An arginine on a helix of CcdB, a bacterial toxin that poisons DNA gyrase, is the landmark of this site: the starting nanobody gathers both acidic and aliphatic side chains around it. Nothing here is measured at the bench, and every structure and outcome is a computed prediction.

Target sequence: MRQFDVHRNLGTTRAGYPYLIVLQSSLFRESDRRVVIPLARTARRSPGNGQLHPVFEIEGQSCSLMTLDLLTVPTDRLGPLVTNLAAESDAIIAAVDWMMNRGFG

Starting nanobody: EVKLVESGGGLVQPGGSLRLSCAASGSTFSFKAAGWYRQTPGKQRDLVADIIDDGDAVYGDSVKGRFTISRDNTKNTVYLQMNSLKPEDTAVYYCYGISPDHTEYWGQGTQVTVSS

A model of the two together, with the target as the first chain:
């Protein structure tokens, strides 16, 4: 399991968020939990801030990174691997940074 | 080889009911998750319902309260009871299952048509 792996969501939110992207470094792969951000189909969610909620193509569909919905899930709630978005890592990290650092006050 | 076989589709009038079944053959394991997607021509597959190994079930917004998913652990079979059917429920319904090792299995689909 690698950082930026995109898995099908087998958790309780899977109806609204079909995918989860792993933020957790592979250094913590022995944990039974994973830090993830859910991905929603863009047509169903209009997040309004492209830097905080970047859009990626997954299985031919535009999906928004729902950064404010970041959560931990048990590893057995990560379904089959779909793709890896390491090539988009700058946008993903920037969204997390925006959420955590640039809005504090 | 694991094979998913759907049954129970067909033509029904609005307000009617159908029960879909999805049976796994050749499986030596219980599925971690199993359920149904549906697809209309020219559109992506939408989640209808699924049920995971702890019994937790989720439903798509358009079918909540009308559809019920259930699982028979002894037969490795998943059922979808579809009540109060509407014309917009017309689609090909695909069964799927996810093994404990995260292998994804899909059936060939069964047509459900809701029409007067």
């Amino acid at each position: 399991m690698r950082q930026f792996d995109v898995h099908r969501n087998l958790g309780t939110t899977r109806a609204g968020y079909p995918y989860l992207i792993v933020l957790q470094s592979s250094l913590f792969r022995e944990s039974d939990r994973r830090v993830v951000i859910p991905l929603a189909r863009t047509a169903r969610r209009s997040p309004g801030n492209g830097q905080l909620h970047p859009v990626f193509e997954i299985e031919g569909q535009s999906c928004s990174l729902m950064t404010l919905d970041l959560l931990t899930v048990p590893t057995d709630r990560l379904g089959p691997l779909v793709t890896n978005l390491a090539a988009e890592s700058d946008a993903i990290i920037a969204a997390v940074d925006w959420m955590m650092n640039r809005g504090f006050g | 080889e694991v094979k998913l076989v759907e049954s129970g589709g067909g033509l029904v009038q609005p307000g009617g009911s159908l029960r879909l079944s999805c049976a796994a053959s050749g499986s030596t394991f219980s599925f971690k998750a199993a359920g149904w997607y549906r697809q209309t021509p020219g559109k992506q597959r939408d989640l209808v319902a699924d049920i995971i190994d702890d019994g937790d079930a989720v439903y798509g917004d358009s079918v909540k309260g009308r559809f019920t998913i259930s699982r028979d652990n002894t037969k490795n079979t998943v059922y979808l009871q579809m009540n109060s059917l509407k014309p917009e429920d017309t689609a090909v319904y695909y069964c799927y299952g996810i093994s404990p090792d995260h292998t994804e299995y899909w059936g060939q689909g069964t047509q459900v048509t809701v029409s007067s």

Numbering runs sequentially along each chain, without an antibody scheme. The landmark is target Arg14, which forms salt bridges with binder Asp50 and Asp56 in CDR2. The same loop pairs with target Arg77. CDR1 lies against target Leu10 and Asp76, CDR3 covers target Arg8 and the Leu78 to Pro80 loop, and the framework adds further contacts. Mutations are always in the binder, and each variant is compared with the template, the best design so far.

## A longer acid at 56

With p.Asp56Glu in CDR2, predicted affinity is about the same. Glutamate keeps the hydrogen bond from its backbone to target Arg14 but trades the salt bridge for contact with target Thr12. That salt bridge seems dispensable, or the new contact compensates. The template stays.

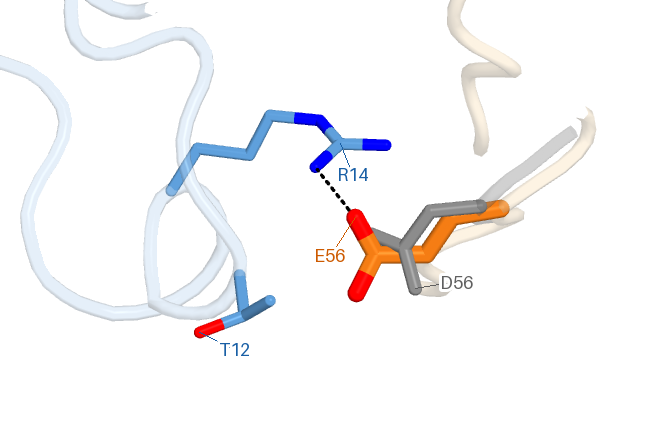
The p.Asp56Glu mutation beside target Thr12 and Arg14, with the old side chain gray, the new one orange and target residues blue. Only one of the repeated predictions is pictured each time, with dashes for its possible hydrogen bonds; the description keeps to bonds found in a majority of the models.

## Leucine at 59

The CDR2 mutation p.Tyr59Leu leaves predicted binding essentially unchanged and is not kept. Tyrosine and leucine both merely graze target Ala15, so the ring probably contributes little to the interface.

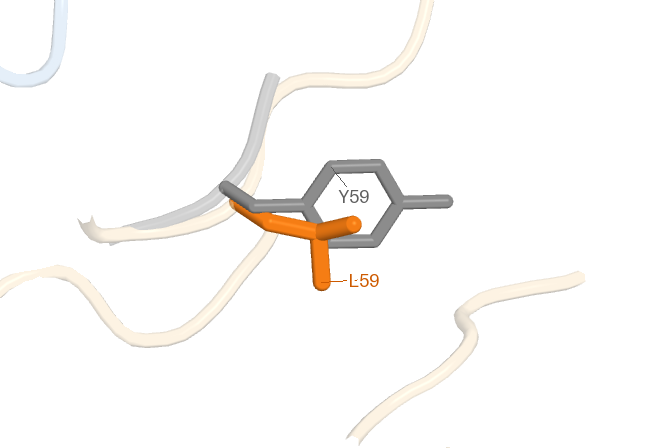
The p.Tyr59Leu mutation, with no target residue near enough to draw.

## Serine at 54

Predicted affinity holds level with p.Asp54Ser, also in CDR2. The salt bridge to target Arg77 goes, and serine finds no lasting partner. The nanobody shifts, gaining contact between its Tyr37 and target Glu59 while losing contacts with target Gln61 and Ala15. These changes may offset one another. Asp54 stays.

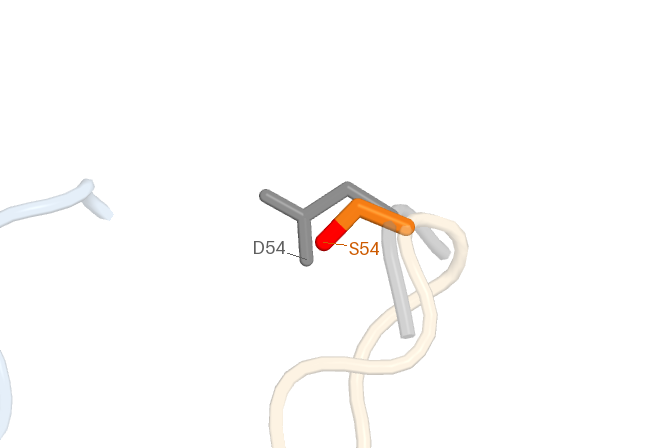
The p.Asp54Ser mutation, with the old binder superposed on the new pose and no target residue within drawing range.

## Tyrosine at 54

The mutation p.Asp54Tyr is predicted to diminish binding and is dropped. Where aspartate pairs with target Arg77, the tyrosine variant cannot be placed reliably on the target. Since serine gives up the same charge without penalty, the bulk of the ring is the likelier problem.

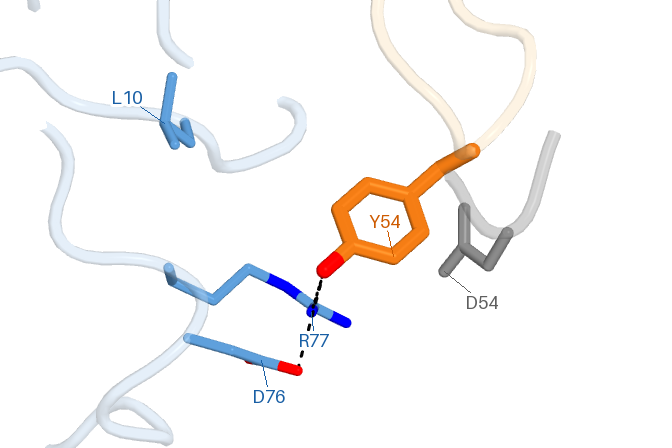
The p.Asp54Tyr mutation with target Leu10, Asp76 and Arg77.

## Valine at 98

Predicted affinity decreases with p.Ile98Val in CDR3. Isoleucine rests against target Pro80, whereas with valine the docking becomes uncertain. A proline ring offers a small nonpolar surface, and a side chain one carbon shorter may fail to cover it. The template keeps Ile98.

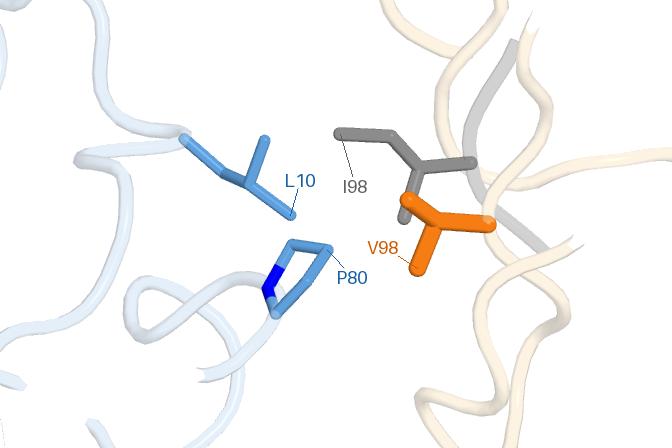
The p.Ile98Val mutation with target Leu10 and Pro80.

## A mutation in each CDR

For p.Lys32Tyr + p.Asp56Pro + p.His102Leu, predicted binding is weaker. In the template, Lys32 meets target Leu10 and Asp76, Asp56 holds target Arg14, and His102 hydrogen-bonds to the target backbone at Leu78 and Gly79. The variant has no trustworthy binding mode. Proline could disturb the backbone bond at 56, and leucine's side chain cannot form hydrogen bonds, but no single mutation can be blamed. None is kept.

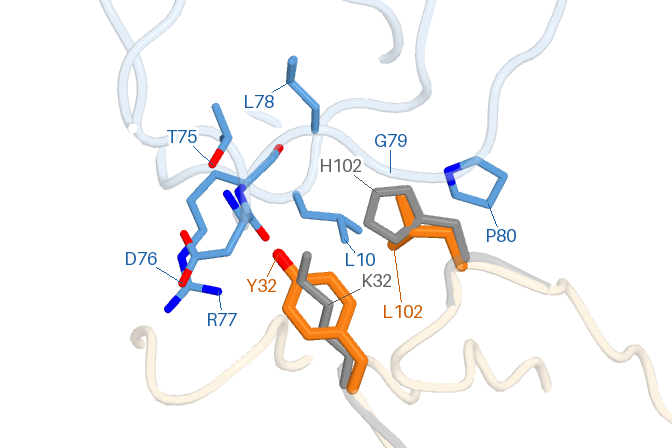
The p.Lys32Tyr and p.His102Leu mutations, overlaid on the earlier pose, with target Leu10 and Thr75 through Pro80.

## Leucine at 33

The CDR1 mutation p.Ala33Leu is predicted to boost binding. Alanine hardly reaches target Leu10, while leucine settles against it, plausibly burying a hydrophobic spot in an otherwise highly charged site. Elsewhere, binder Tyr96 gains a hydrogen bond to target Arg8, while binder Gln44 and Ile52 lose contact with target Gln61 and Arg77, respectively. This variant becomes the template.

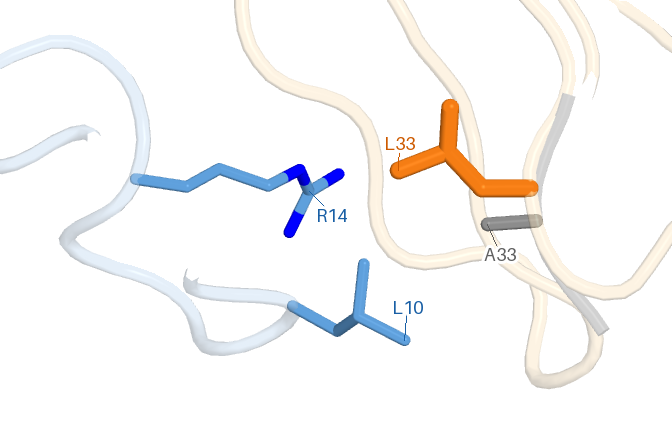
The p.Ala33Leu mutation with target Leu10 and Arg14.

## Histidine at 56

With p.Asp56His, predicted binding is much as before. Histidine retains the backbone bond to target Arg14, replaces the salt bridge with a hydrogen bond and leans on target Thr12. A polar partner appears to serve as well as an acid here. The template is unchanged.

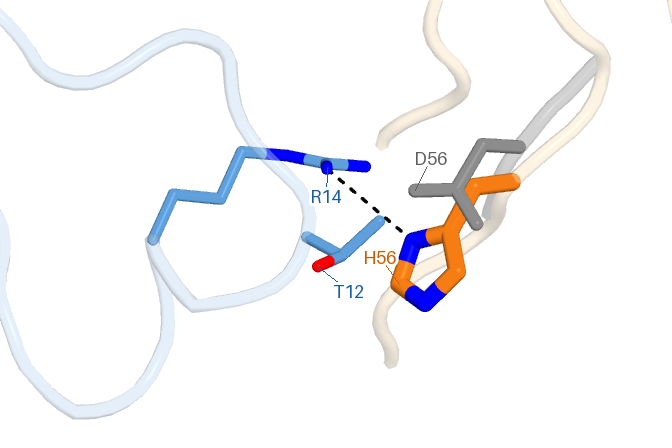
The p.Asp56His mutation with target Thr12 and Arg14.

## Tyrosine at 98

Predicted binding is weaker with p.Ile98Tyr, so isoleucine stays. The ring reaches target Gly79 as well as Pro80, but the nanobody moves and its His102 no longer rests on either. Binder Tyr37 also replaces Tyr96 in hydrogen bonding to target Arg8. With both valine and tyrosine faring worse, position 98 seems to need a close fit in size.

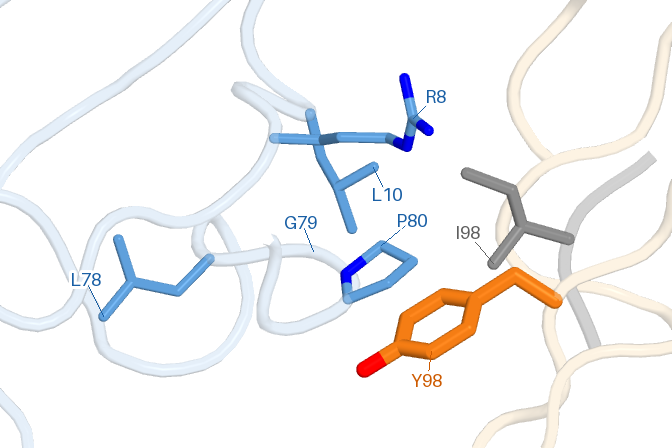
The p.Ile98Tyr mutation with target Arg8, Leu10 and Leu78 through Pro80.

## Asparagine at 102

With p.His102Asn in CDR3, predicted affinity increases. In the current template, histidine lies against target Gly79 and Pro80 but lacks the hydrogen bonds it makes in the starting design. Asparagine keeps the packing and restores bonds to the target backbone at Leu78 and Gly79, probably because its compact amide fits this loop better. Binder Ile98 also gains contact with target Leu10, though Tyr96 releases target Arg8. Asn102 is carried forward.

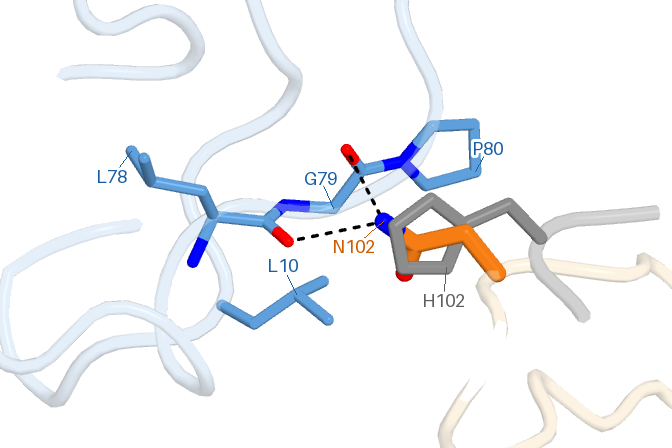
The p.His102Asn mutation with target Leu10, Leu78, Gly79 and Pro80.

## Positions 52, 57 and 58

The CDR2 combination p.Ile52Val + p.Ala57Glu + p.Val58Ala is predicted to boost binding. The smaller residues at 52 and 58 still flank target Arg14, although 58 gives up target Ala15. Glu57, like the alanine before it, only brushes the arginine. Binder Asp50 now also nestles against Arg14, and framework Gln44 contacts and hydrogen-bonds to target Gln61. Trimming may let the arginine sit more snugly, and the added charge may suit this basic surface, but the contributions cannot be separated. All three enter the template.

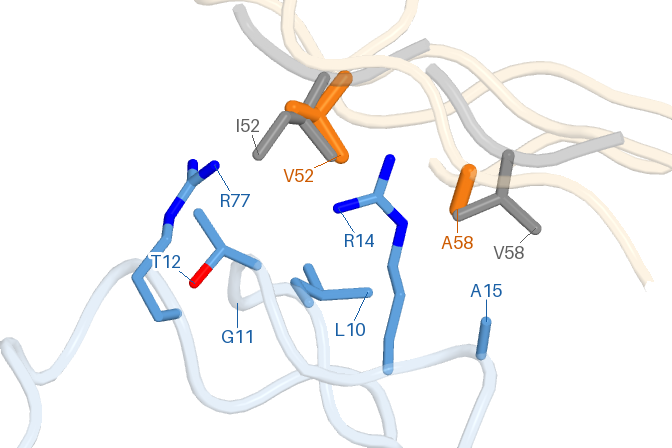
The p.Ile52Val and p.Val58Ala mutations with target residues including Leu10, Arg14, Ala15 and Arg77.

## Positions 33, 52 and 59

Predicted affinity decreases sharply with p.Leu33Asn + p.Val52Tyr + p.Tyr59Ala, and the set is discarded. In the template, Leu33 covers target Leu10, Val52 flanks target Arg14, and Tyr59 skims target Ala15. No dependable placement emerges for the variant. A polar amide facing leucine and a large ring crowding the arginine are both plausible causes, though neither is tested alone.

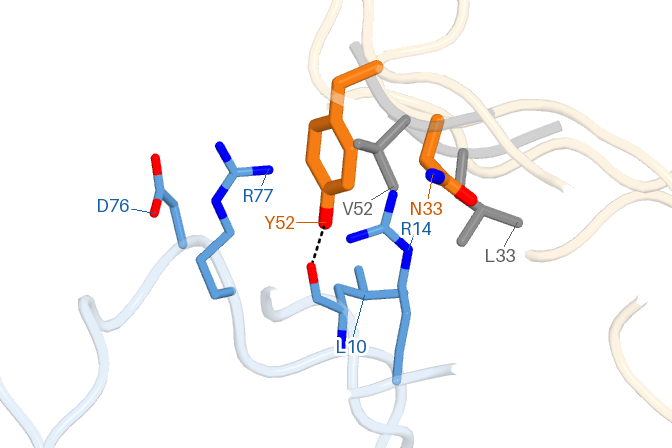
The p.Val52Tyr and p.Leu33Asn mutations with target Leu10, Arg14, Asp76 and Arg77.

## Positions 52, 54 and 102

Together, p.Val52Ile + p.Asp54Pro + p.Asn102Gly are predicted to diminish binding. Ile52 still meets target Arg14, and Pro54 loses only a glancing contact with target Arg77. Gly102, however, forfeits the hydrogen bonds to target Leu78 and Gly79 and scarcely reaches Pro80. Salt bridges from binder Asp53 to target Arg77 and binder Asp61 to target Arg44 also vanish. Losing the amide is an attractive explanation, but proline may equally distort CDR2. The template stands.

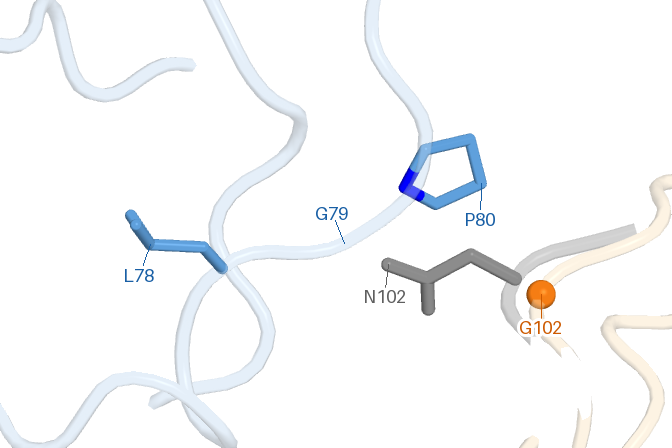
The p.Asn102Gly mutation with target Leu78, Gly79 and Pro80.

## Asparagine at 54

The mutation p.Asp54Asn makes no appreciable difference to predicted affinity and is not adopted. In this template aspartate is only at the fringe of target Arg77, as is its neutral counterpart. The salt bridge from binder Asp61 to target Arg44 drops out too, suggesting that it is not essential.

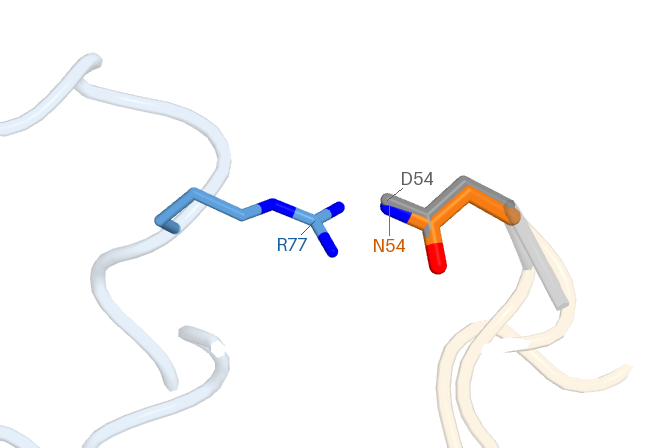
The p.Asp54Asn mutation with target Arg77.

## Positions 33, 50 and 104

For p.Leu33Trp + p.Asp50Asn + p.Glu104Gln, predicted binding is far weaker. The variant removes the charges that pair Asp50 with target Arg14 and CDR3's Glu104 with target Arg8, and puts a bulky indole where leucine meets target Leu10. Its position on the target is unresolved, so lost charge pairing, crowding or both could be responsible. None of these is retained.

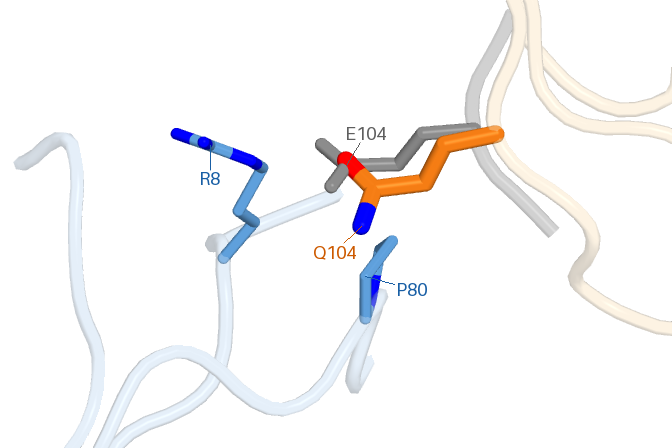
The p.Glu104Gln mutation, overlaid on the earlier pose, with target Arg8 and Pro80.

## Asparagine at 32

With p.Lys32Asn in CDR1, predicted affinity decreases steeply. Lysine lies against target Leu10, whereas asparagine makes no consistent contact with the target. Lysine's long methylene chain probably acts as a hydrophobic surface beside binder Leu33, a job that a short polar amide cannot do. Lys32 stays.

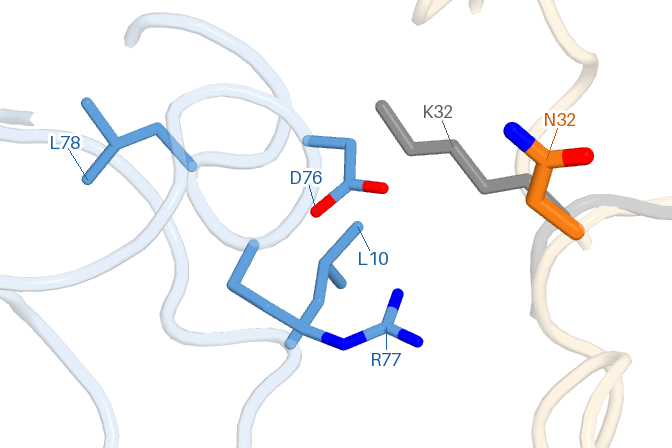
The p.Lys32Asn mutation with target Leu10, Asp76, Arg77 and Leu78.

## Asparagine at 56

Predicted binding holds steady with p.Asp56Asn, which is not taken forward. Like histidine, asparagine keeps the backbone bond to target Arg14, exchanges the salt bridge for a hydrogen bond and touches target Thr12. The backbone interaction is common to every tolerated residue here and may matter more than charge.

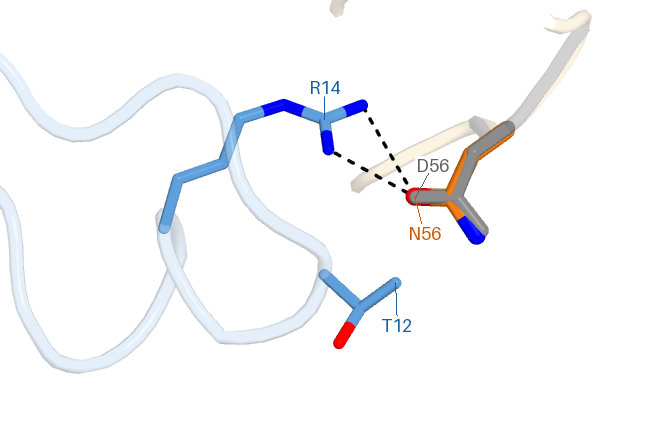
The p.Asp56Asn mutation with target Thr12 and Arg14.

## Tryptophan at 53

The CDR2 mutation p.Asp53Trp leaves predicted affinity about where it is. The salt bridge to target Arg77 gives way to packing of the indole against target Asp76 and Arg77, while binder Asp54 takes over the charge pairing. The neighbouring acids seem able to cover for each other. The template keeps Asp53.

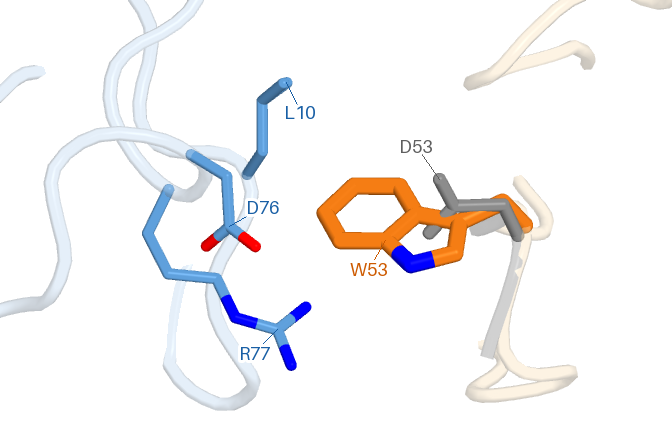
The p.Asp53Trp mutation with target Leu10, Asp76 and Arg77.

## The resulting design

The best design carries p.Ala33Leu + p.Ile52Val + p.Ala57Glu + p.Val58Ala + p.His102Asn. Its predicted binding is far stronger than that of the starting nanobody, and its interface is modelled with confidence.

Final sequence: EVKLVESGGGLVQPGGSLRLSCAASGSTFSFKLAGWYRQTPGKQRDLVADIVDDGDEAYGDSVKGRFTISRDNTKNTVYLQMNSLKPEDTAVYYCYGISPDNTEYWGQGTQVTVSS

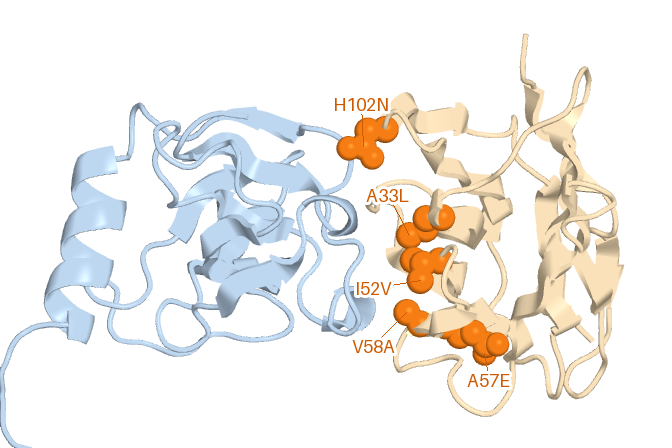
The whole final complex, with the target pale blue, the binder pale orange and side chains that differ from the start as orange spheres.

## What CcdB wants from a binder

The predictions favor nonpolar cover for target Leu10, supplied by leucine at binder position 33 and the long chain of Lys32. Along the target's Leu78 to Pro80 loop, they favor isoleucine at binder position 98 against the proline and a compact amide at 102 that bonds to the backbone. Single mutations support each of these choices.

Around target Arg14, the preferred arrangement is binder Asp50, small aliphatic residues at 52 and 58, and a backbone hydrogen bond from 56. Binder Glu104 pairs with target Arg8. The evidence for 50, 52, 58 and 104, as for Glu57, comes only from combined mutations and is less certain. There is more freedom at 53 and 59, and 54 and 56 accept several polar residues, so not every salt bridge needs preserving.

The predictions argue against shortening Lys32 to an amide, moving to a smaller or an aromatic residue at 98, and placing a large ring at 54. More tentatively, they disfavor combinations that put polar or very bulky residues at 33, crowd 52, introduce proline into CDR2, strip the hydrogen-bonding group from 102, or neutralize Asp50 and Glu104 together.